# Substitutions in a nanobody against a glyoxalase

Target glyoxalase: MTDVSLITYTVTDLAAAKRFFGELIGAEPYADMPGYVGYRSGEIEIGLVPNAAKSEPDALPYWTVRDIAASVHALVDAGGTIVQEIRDVGYGLLVASVQDPNGAIVGLRQPPG

Starting nanobody: QVQLQESGGGLVQAGGSLRLSCAASGNIESILAMGWYRQAPGKEREFVAAIHWLGFTFYADSVKGRFTISRDNAKNTVYLQMNSLKPEDTAVYYCASGSPSYWGQGTQVTVSS

Computed backbone of the complex, before any changes:
């Protein structure tokens, strides 16, 4: 386990969230599309993800790990439940998510290479 | 850092279909969404569709119900299935990621009446 590297916020109104988070972060987004607005804040990326079906926003921290399969296995052994299976989102960037016994969800991210 | 190469454009009769492809290469680990934009002669580039790495999709109102964006992560490729094409859809179609970090060279779509 290393560091949180990305926090995603699932939002119902992307334009409003962009105004709010743009003010909070004080920087221009590095990605600005109707499907995603991304900011860099120091070493952490902040992603705004529209989800019209979602009734409340969630903040989902992603932890960068060296071996996502080992990390998922260890978290399941520690009482976690897989929410999103390991998958490649392009170029060997692997992601997963696991819910802790109290219902909190964490993301895992393994960079390619 | 990221290179995008579009293909699949061409000439088609109104009511017809085309499928565009966008092959991505290079380091894209910080890019969480990809999309399609289009530009008709003498007009500004306009948003068409976007897909988030989690699978969420977003469409311009003018193409909803006719166009479908999808993603094949194993091939690092994003697709735009364009059905029920109209002459108004005539444009150069660009694959994009970031804002405005990375663009492809464009592929021409011409819809004849």
């Amino acid at each position: 386990m290393t560091d949180v590297s990305l926090i995603t916020y699932t939002v119902t109104d992307l334009a409003a969230a962009k105004r709010f988070f743009g003010e909070l972060i004080g920087a221009e987004p590095y990605a600005d599309m109707p499907g995603y607005v991304g900011y860099r804040s120091g070493e952490i990326e902040i992603g705004l993800v529209p989800n019209a079906a979602k009734s409340e926003p969630d903040a989902l921290p992603y932890w960068t790990v060296r071996d996502i399969a080992a990390s998922v296995h260890a978290l399941v052994d520690a009482g976690g439940t897989i929410v999103q299976e390991i998958r490649d989102v392009g170029y060997g960037l692997l992601v997963a998510s696991v819910q802790d016994p109290n219902g909190a969800i964490v993301g895992l991210r393994q960079p390619p290479g | 850092q990221v290179q995008l190469q579009e293909s699949g454009g061409g000439l088609v009769q109104a009511g017809g279909s085309l499928r565009l492809s966008c092959a991505a290469s290079g380091n894209i680990e910080s890019i969480l969404a990809m999309g399609w934009y289009r530009q008709a002669p003498g007009k500004e580039r306009e948003f068409v569709a976007a897909i988030h790495w989690l699978g969420f999709t977003f469409y311009a109102d003018s193409v909803k119900g006719r166009f479908t964006i999808s993603r094949d992560n194993a091939k690092n490729t994003v697709y735009l299935q364009m059905n029920s094409l109209k002459p108004e859809d005539t444009a150069v179609y660009y694959c994009a990621s970031g804002s405005p970090s990375y663009w492809g060279q464009g592929t021409q779509v011409t819809v004849s009446s």

The site consists mostly of target β-strands, with some adjoining loops. In the starting model, the binder's CDR1 touches target Tyr36 and Tyr91, CDR2 covers Tyr36, Val49 and Val89, and CDR3 meets Ala31 and Asp32. Framework residues add hydrogen bonds to the target backbone at Asp88, Val89 and Tyr91. Numbering runs sequentially along each chain and follows no antibody scheme.

Every structure and binding outcome described here is computed, not measured. Each mutant is built on the best design so far, called the reference, and replaces it only by improving on it. Substitutions are always in the binder.

(1) The first mutant has tyrosine in place of Gly26, asparagine in place of both Ser30 and Gly98, and aspartate in place of Ser99. Together they are predicted to be neutral. In the reference, Ser99 rests against target Ala31 and Asp32, while the other three contribute little contact. The mutant cannot be placed reliably on the target, so its contacts offer no explanation, and the starting design stays.

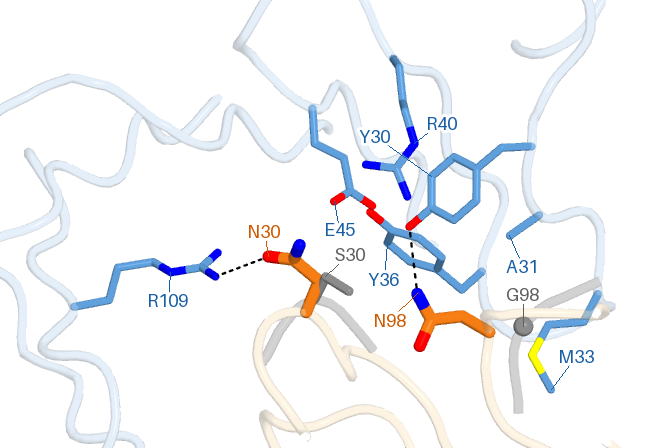
Asparagine in place of Gly98 and Ser30 near target Tyr30, Ala31 and Met33, with old side chains gray, new ones orange and target residues blue. The close-ups each come from a single predicted structure, whose polar contacts are dashed; the discussion ignores those that don't recur across predictions.

(2) With leucine in place of both Glu29 and Ile31, arginine in place of Leu32 and tyrosine in place of Phe56, the mutant outperforms in silico and becomes the reference. Three largely idle CDR1 positions now engage the target: Leu29 lies against its Tyr30 and Glu45, Leu31 meets Tyr91, and Arg32 contacts Tyr30 and forms a salt bridge with Glu45, despite the like charge of nearby Arg109. Binder Tyr56 keeps the contact with target Val49 and adds a hydrogen bond to Glu56. These gains plausibly outweigh two contacts lost elsewhere, though no single substitution can be credited.

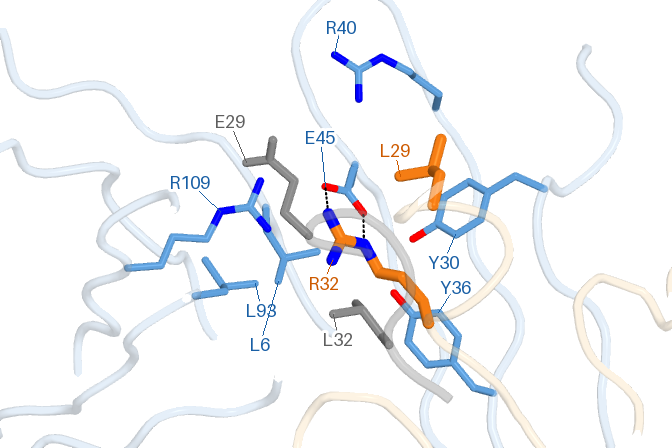
Arginine in place of Leu32 and leucine in place of Glu29, with target Tyr30, Arg40, Glu45 and Arg109.

(3) Glutamine in place of Leu31 is expected to reduce affinity sharply. The leucine sits against target Tyr91, whereas the mutant has no dependable pose. A polar amide is probably a poor substitute for hydrocarbon beside this ring.

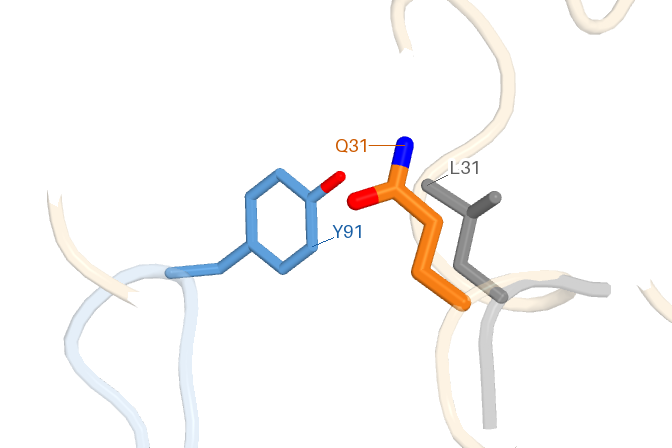
Glutamine in place of Leu31 beside target Tyr91, with the mutant overlaid on the reference pose.

(4) Tyrosine in place of Ser30 leaves predicted affinity essentially unchanged. The new ring reaches the target's Tyr30, which the serine does not steadily touch, but the added contact brings no clear advantage here. The serine stays.

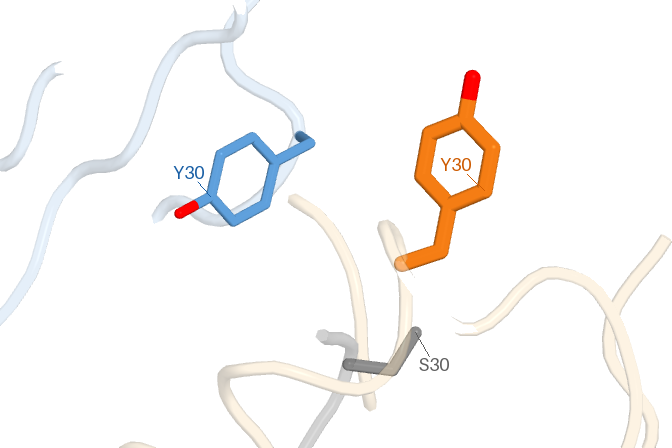
Tyrosine in place of Ser30, with target Tyr30.

(5) This mutant combines valine in place of Ala33, asparagine in place of His52 and leucine in place of Pro100. It is a far better predicted binder, and all three carry forward. Val33 keeps alanine's contacts with target Met33 and Tyr36, and Leu100 keeps proline's with Met33, so the larger side chains may simply fill the space better. In CDR2, Asn52 still touches target Tyr36 and adds a hydrogen bond to the Gly35 backbone. Binder Arg32 and Trp53 also reach target Tyr36 and Tyr62, respectively. The gain belongs to the set as a whole.

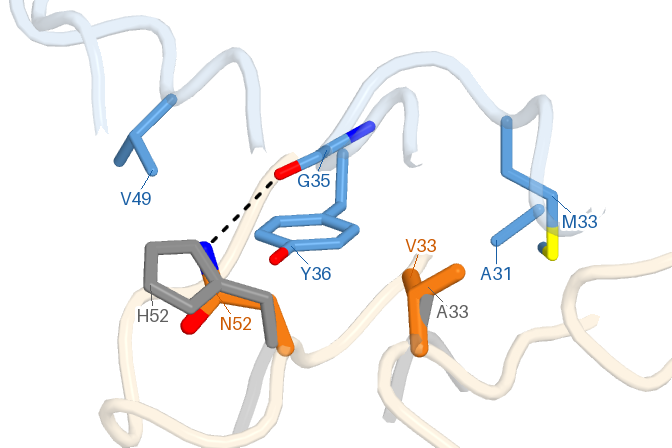
Valine in place of Ala33 and asparagine in place of His52, with target Met33, Gly35 and Tyr36.

(6) Tyrosine in place of Ser30, tried on this reference, is predicted to be beneficial and is kept. As in mutant 4, the ring finds target Tyr30 where serine has no steady partner. The contact alone does not explain the different outcome, but its value may depend on how the rest of the interface is seated.

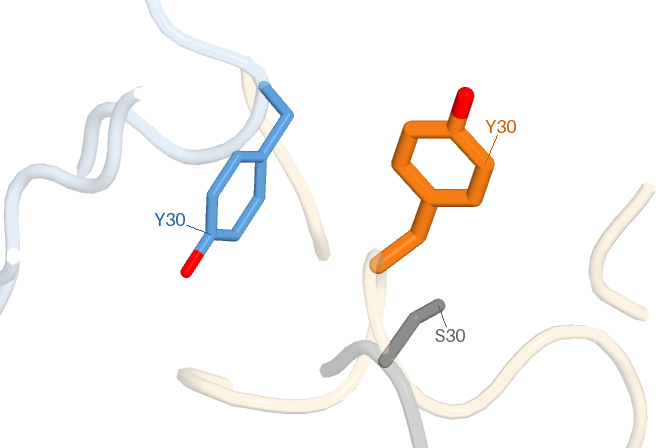
Tyrosine in place of Ser30 beside target Tyr30, with the earlier binder overlaid on the mutant's pose.

(7) Next come glutamate in place of Leu29, leucine in place of Arg32, and arginine in place of both Tyr30 and Tyr56. The mutant underperforms in silico. Position 29 loses its hold on target Tyr30, Arg40 and Glu45, and position 32 gives up the salt bridge, retaining only Tyr36. Binder Arg30 still touches target Tyr30 but brings positive charge close to Arg40. Arg56 trades target Val49 for Asn51 and a hydrogen bond to the Pro50 backbone. The CDR1 changes are a plausible cause, although none is tested alone.

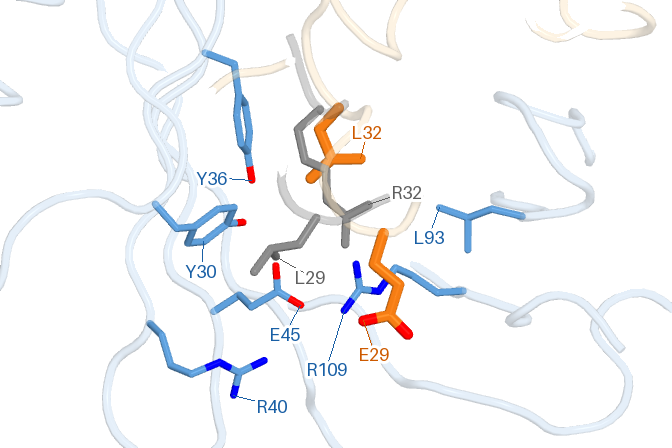
Leucine in place of Arg32 and glutamate in place of Leu29, with target Tyr30, Tyr36, Arg40 and Glu45.

(8) Isoleucine in place of Met34 is expected to enhance affinity, giving a new reference. Both residues only graze target Met33 and Tyr91, so direct contact does not account for the gain. Elsewhere, binder Ile28 reaches target Pro112, while Ser99 gains a contact with Ala31 and a main-chain hydrogen bond with target Tyr30. Isoleucine may help indirectly by positioning the loops.

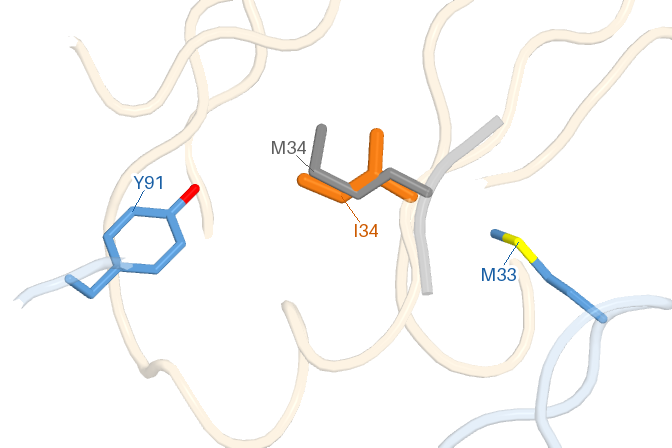
Isoleucine in place of Met34, with target Met33 and Tyr91.

(9) A mutant with tryptophan in place of Ile34, glutamine in place of Leu54 and tyrosine in place of Ser99 is predicted to bind much more weakly. Trp34 now reaches target Tyr91, but Gln54 lets go of Val49, and Tyr99 leans on target Tyr30 without serine's backbone hydrogen bond or Ala31 contact. Binder Leu29 also shifts from target Tyr30 and Glu45 to Pro112. The added bulk may disturb the fit despite creating new contacts.

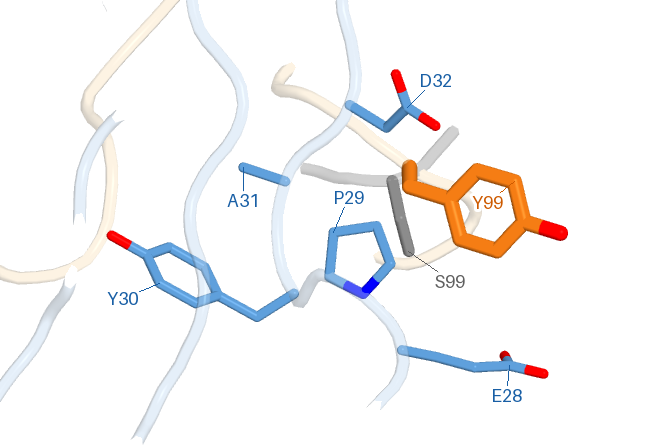
Tyrosine in place of Ser99, with target Pro29, Tyr30, Ala31 and Asp32.

(10) Tryptophan in place of Leu31 gives a poorer predicted binder. The indole still meets target Tyr91, but the two Tyr30 rings part and binder Ser99 leaves target Ala31. Taken with mutant 3, this suggests that the position needs a nonpolar side chain of moderate size.

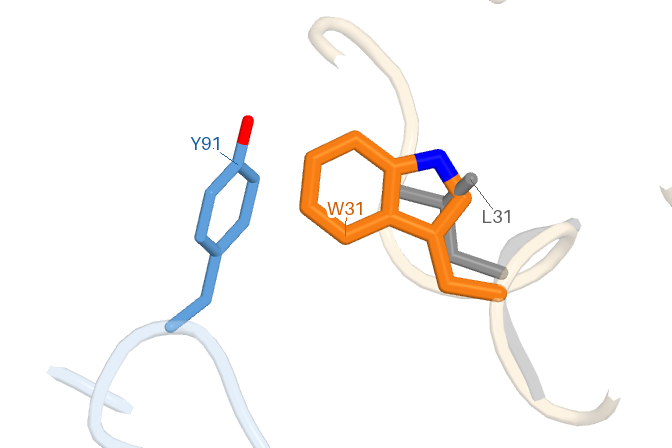
Tryptophan in place of Leu31, with target Tyr91.

(11) This mutant carries phenylalanine in place of Tyr30, lysine in place of Arg32, alanine in place of Ser99 and isoleucine in place of Leu100. The combination is predicted to be strongly deleterious. Lys32 preserves the salt bridge with target Glu45, yet neither it nor Phe30 holds target Tyr30, and Ala99 loses the backbone hydrogen bond to that residue. Ile100 slips off target Met33. Chemically conservative substitutions can thus shed much contact together, though their individual costs are unknown.

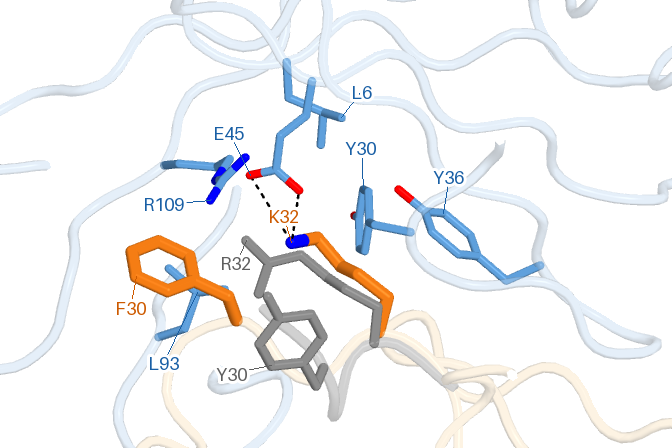
Lysine in place of Arg32 and phenylalanine in place of Tyr30, with target Tyr30, Tyr36, Glu45 and Arg109.

(12) Glutamate in place of Leu54 is expected to reduce affinity. Leucine lies against target Val49 and hydrogen-bonds to Arg87 through its backbone, whereas glutamate merely brushes both. Neighboring Trp53 also loses its hydrogen bond to target Tyr36. No salt bridge with Arg87 appears, so the charge seems to offer nothing in return for the lost nonpolar contact.

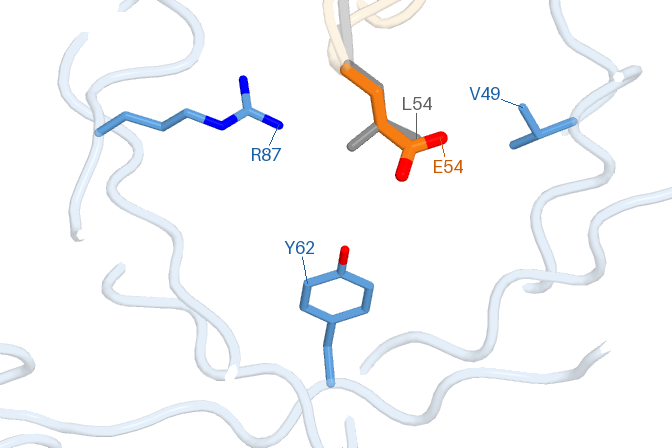
Glutamate in place of Leu54, with target Val49, Tyr62 and Arg87.

(13) With phenylalanine in place of Trp53, the mutant underperforms in silico. This CDR2 tryptophan spans target Leu6, Tyr36, Tyr62 and Val89 and hydrogen-bonds to Tyr36. Phenylalanine, smaller and lacking the indole NH, keeps only the nonpolar contacts with Leu6 and Tyr36. Binder Ser99 also loses its grip on the target.

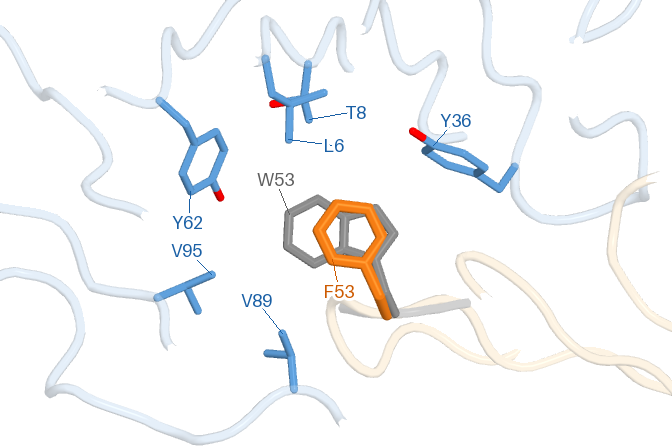
Phenylalanine in place of Trp53, with target Leu6, Tyr36, Tyr62 and Val89.

(14) Asparagine in place of Leu100 makes a much poorer predicted binder. The CDR3 leucine rests on target Met33, which the shorter, polar asparagine hardly reaches. Contacts made by binder Ala24, Ile28 and Leu29 disappear too, suggesting that this hydrophobic pairing steadies the wider interface.

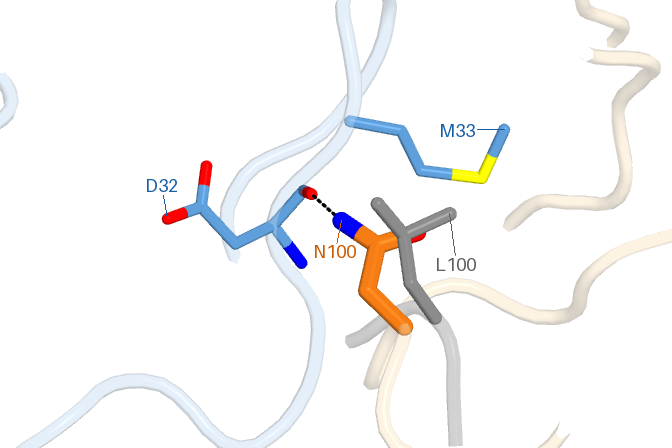
Asparagine in place of Leu100, with target Asp32 and Met33.

(15) For leucine in place of Trp53, the predicted effect is strongly deleterious. Like phenylalanine, leucine retains target Leu6 and Tyr36 but loses Tyr62, Val89 and the hydrogen bond. Binder Leu54 also leaves target Val49, and Ala24 loses its backbone bond to Tyr91. Hydrophobicity alone appears insufficient, and the larger drop suggests that a broad aromatic surface matters.

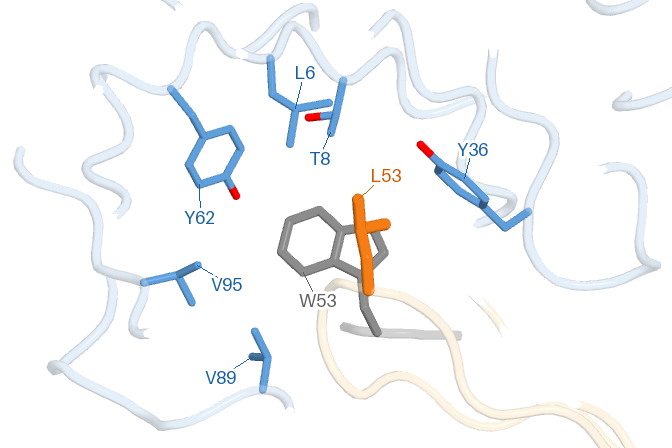
Leucine in place of Trp53, with target Leu6, Tyr36, Tyr62 and Val89.

(16) Methionine in place of Ser99 is predicted to make the nanobody bind far more weakly. It lies against target Tyr30 but forfeits the main-chain hydrogen bond and the Ala31 contact. Binder Tyr30 and Leu100 also lose their partners. Methionine may push CDR3 out of position, although size may not be the whole story, since the bond is also absent with alanine in mutant 11.

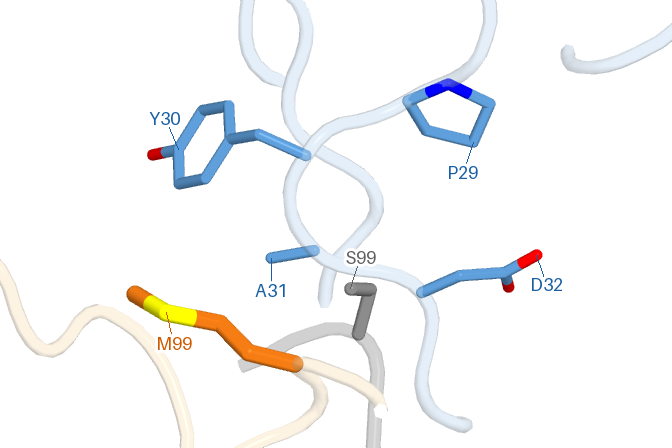
Methionine in place of Ser99, with target Pro29, Tyr30, Ala31 and Asp32.

The best design overall is mutant 8, which carries the substitutions from mutants 2, 5 and 6 plus Ile34. It has a confidently modelled interface and is predicted to bind far more tightly than the starting nanobody.

Final nanobody: QVQLQESGGGLVQAGGSLRLSCAASGNILYLRVIGWYRQAPGKEREFVAAINWLGYTFYADSVKGRFTISRDNAKNTVYLQMNSLKPEDTAVYYCASGSLSYWGQGTQVTVSS

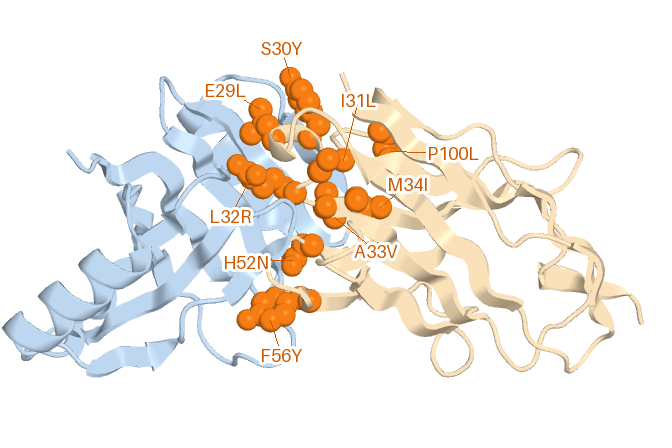
The whole final complex, with the target pale blue, the binder pale orange and side chains that differ from the start as orange spheres.

For this target, the predictions favor nonpolar side chains of well-matched size, supported by specific hydrogen bonds. Single substitutions give the clearest guidance: binder Trp53 across target Leu6, Tyr36, Tyr62 and Val89; leucines at binder positions 31, 54 and 100 against target Tyr91, Val49 and Met33, respectively; and serine at 99, with its backbone bonded to the target. Isoleucine is preferred to methionine at 34, and tyrosine at 30 helps in a suitable background. Binder Leu29, Val33, Asn52, Tyr56 and Arg32, with its salt bridge to target Glu45, are supported only in combination. The predictions argue against polar or charged replacements for the leucines at 31, 54 and 100, extra bulk at 31 or 99, and smaller side chains at 53.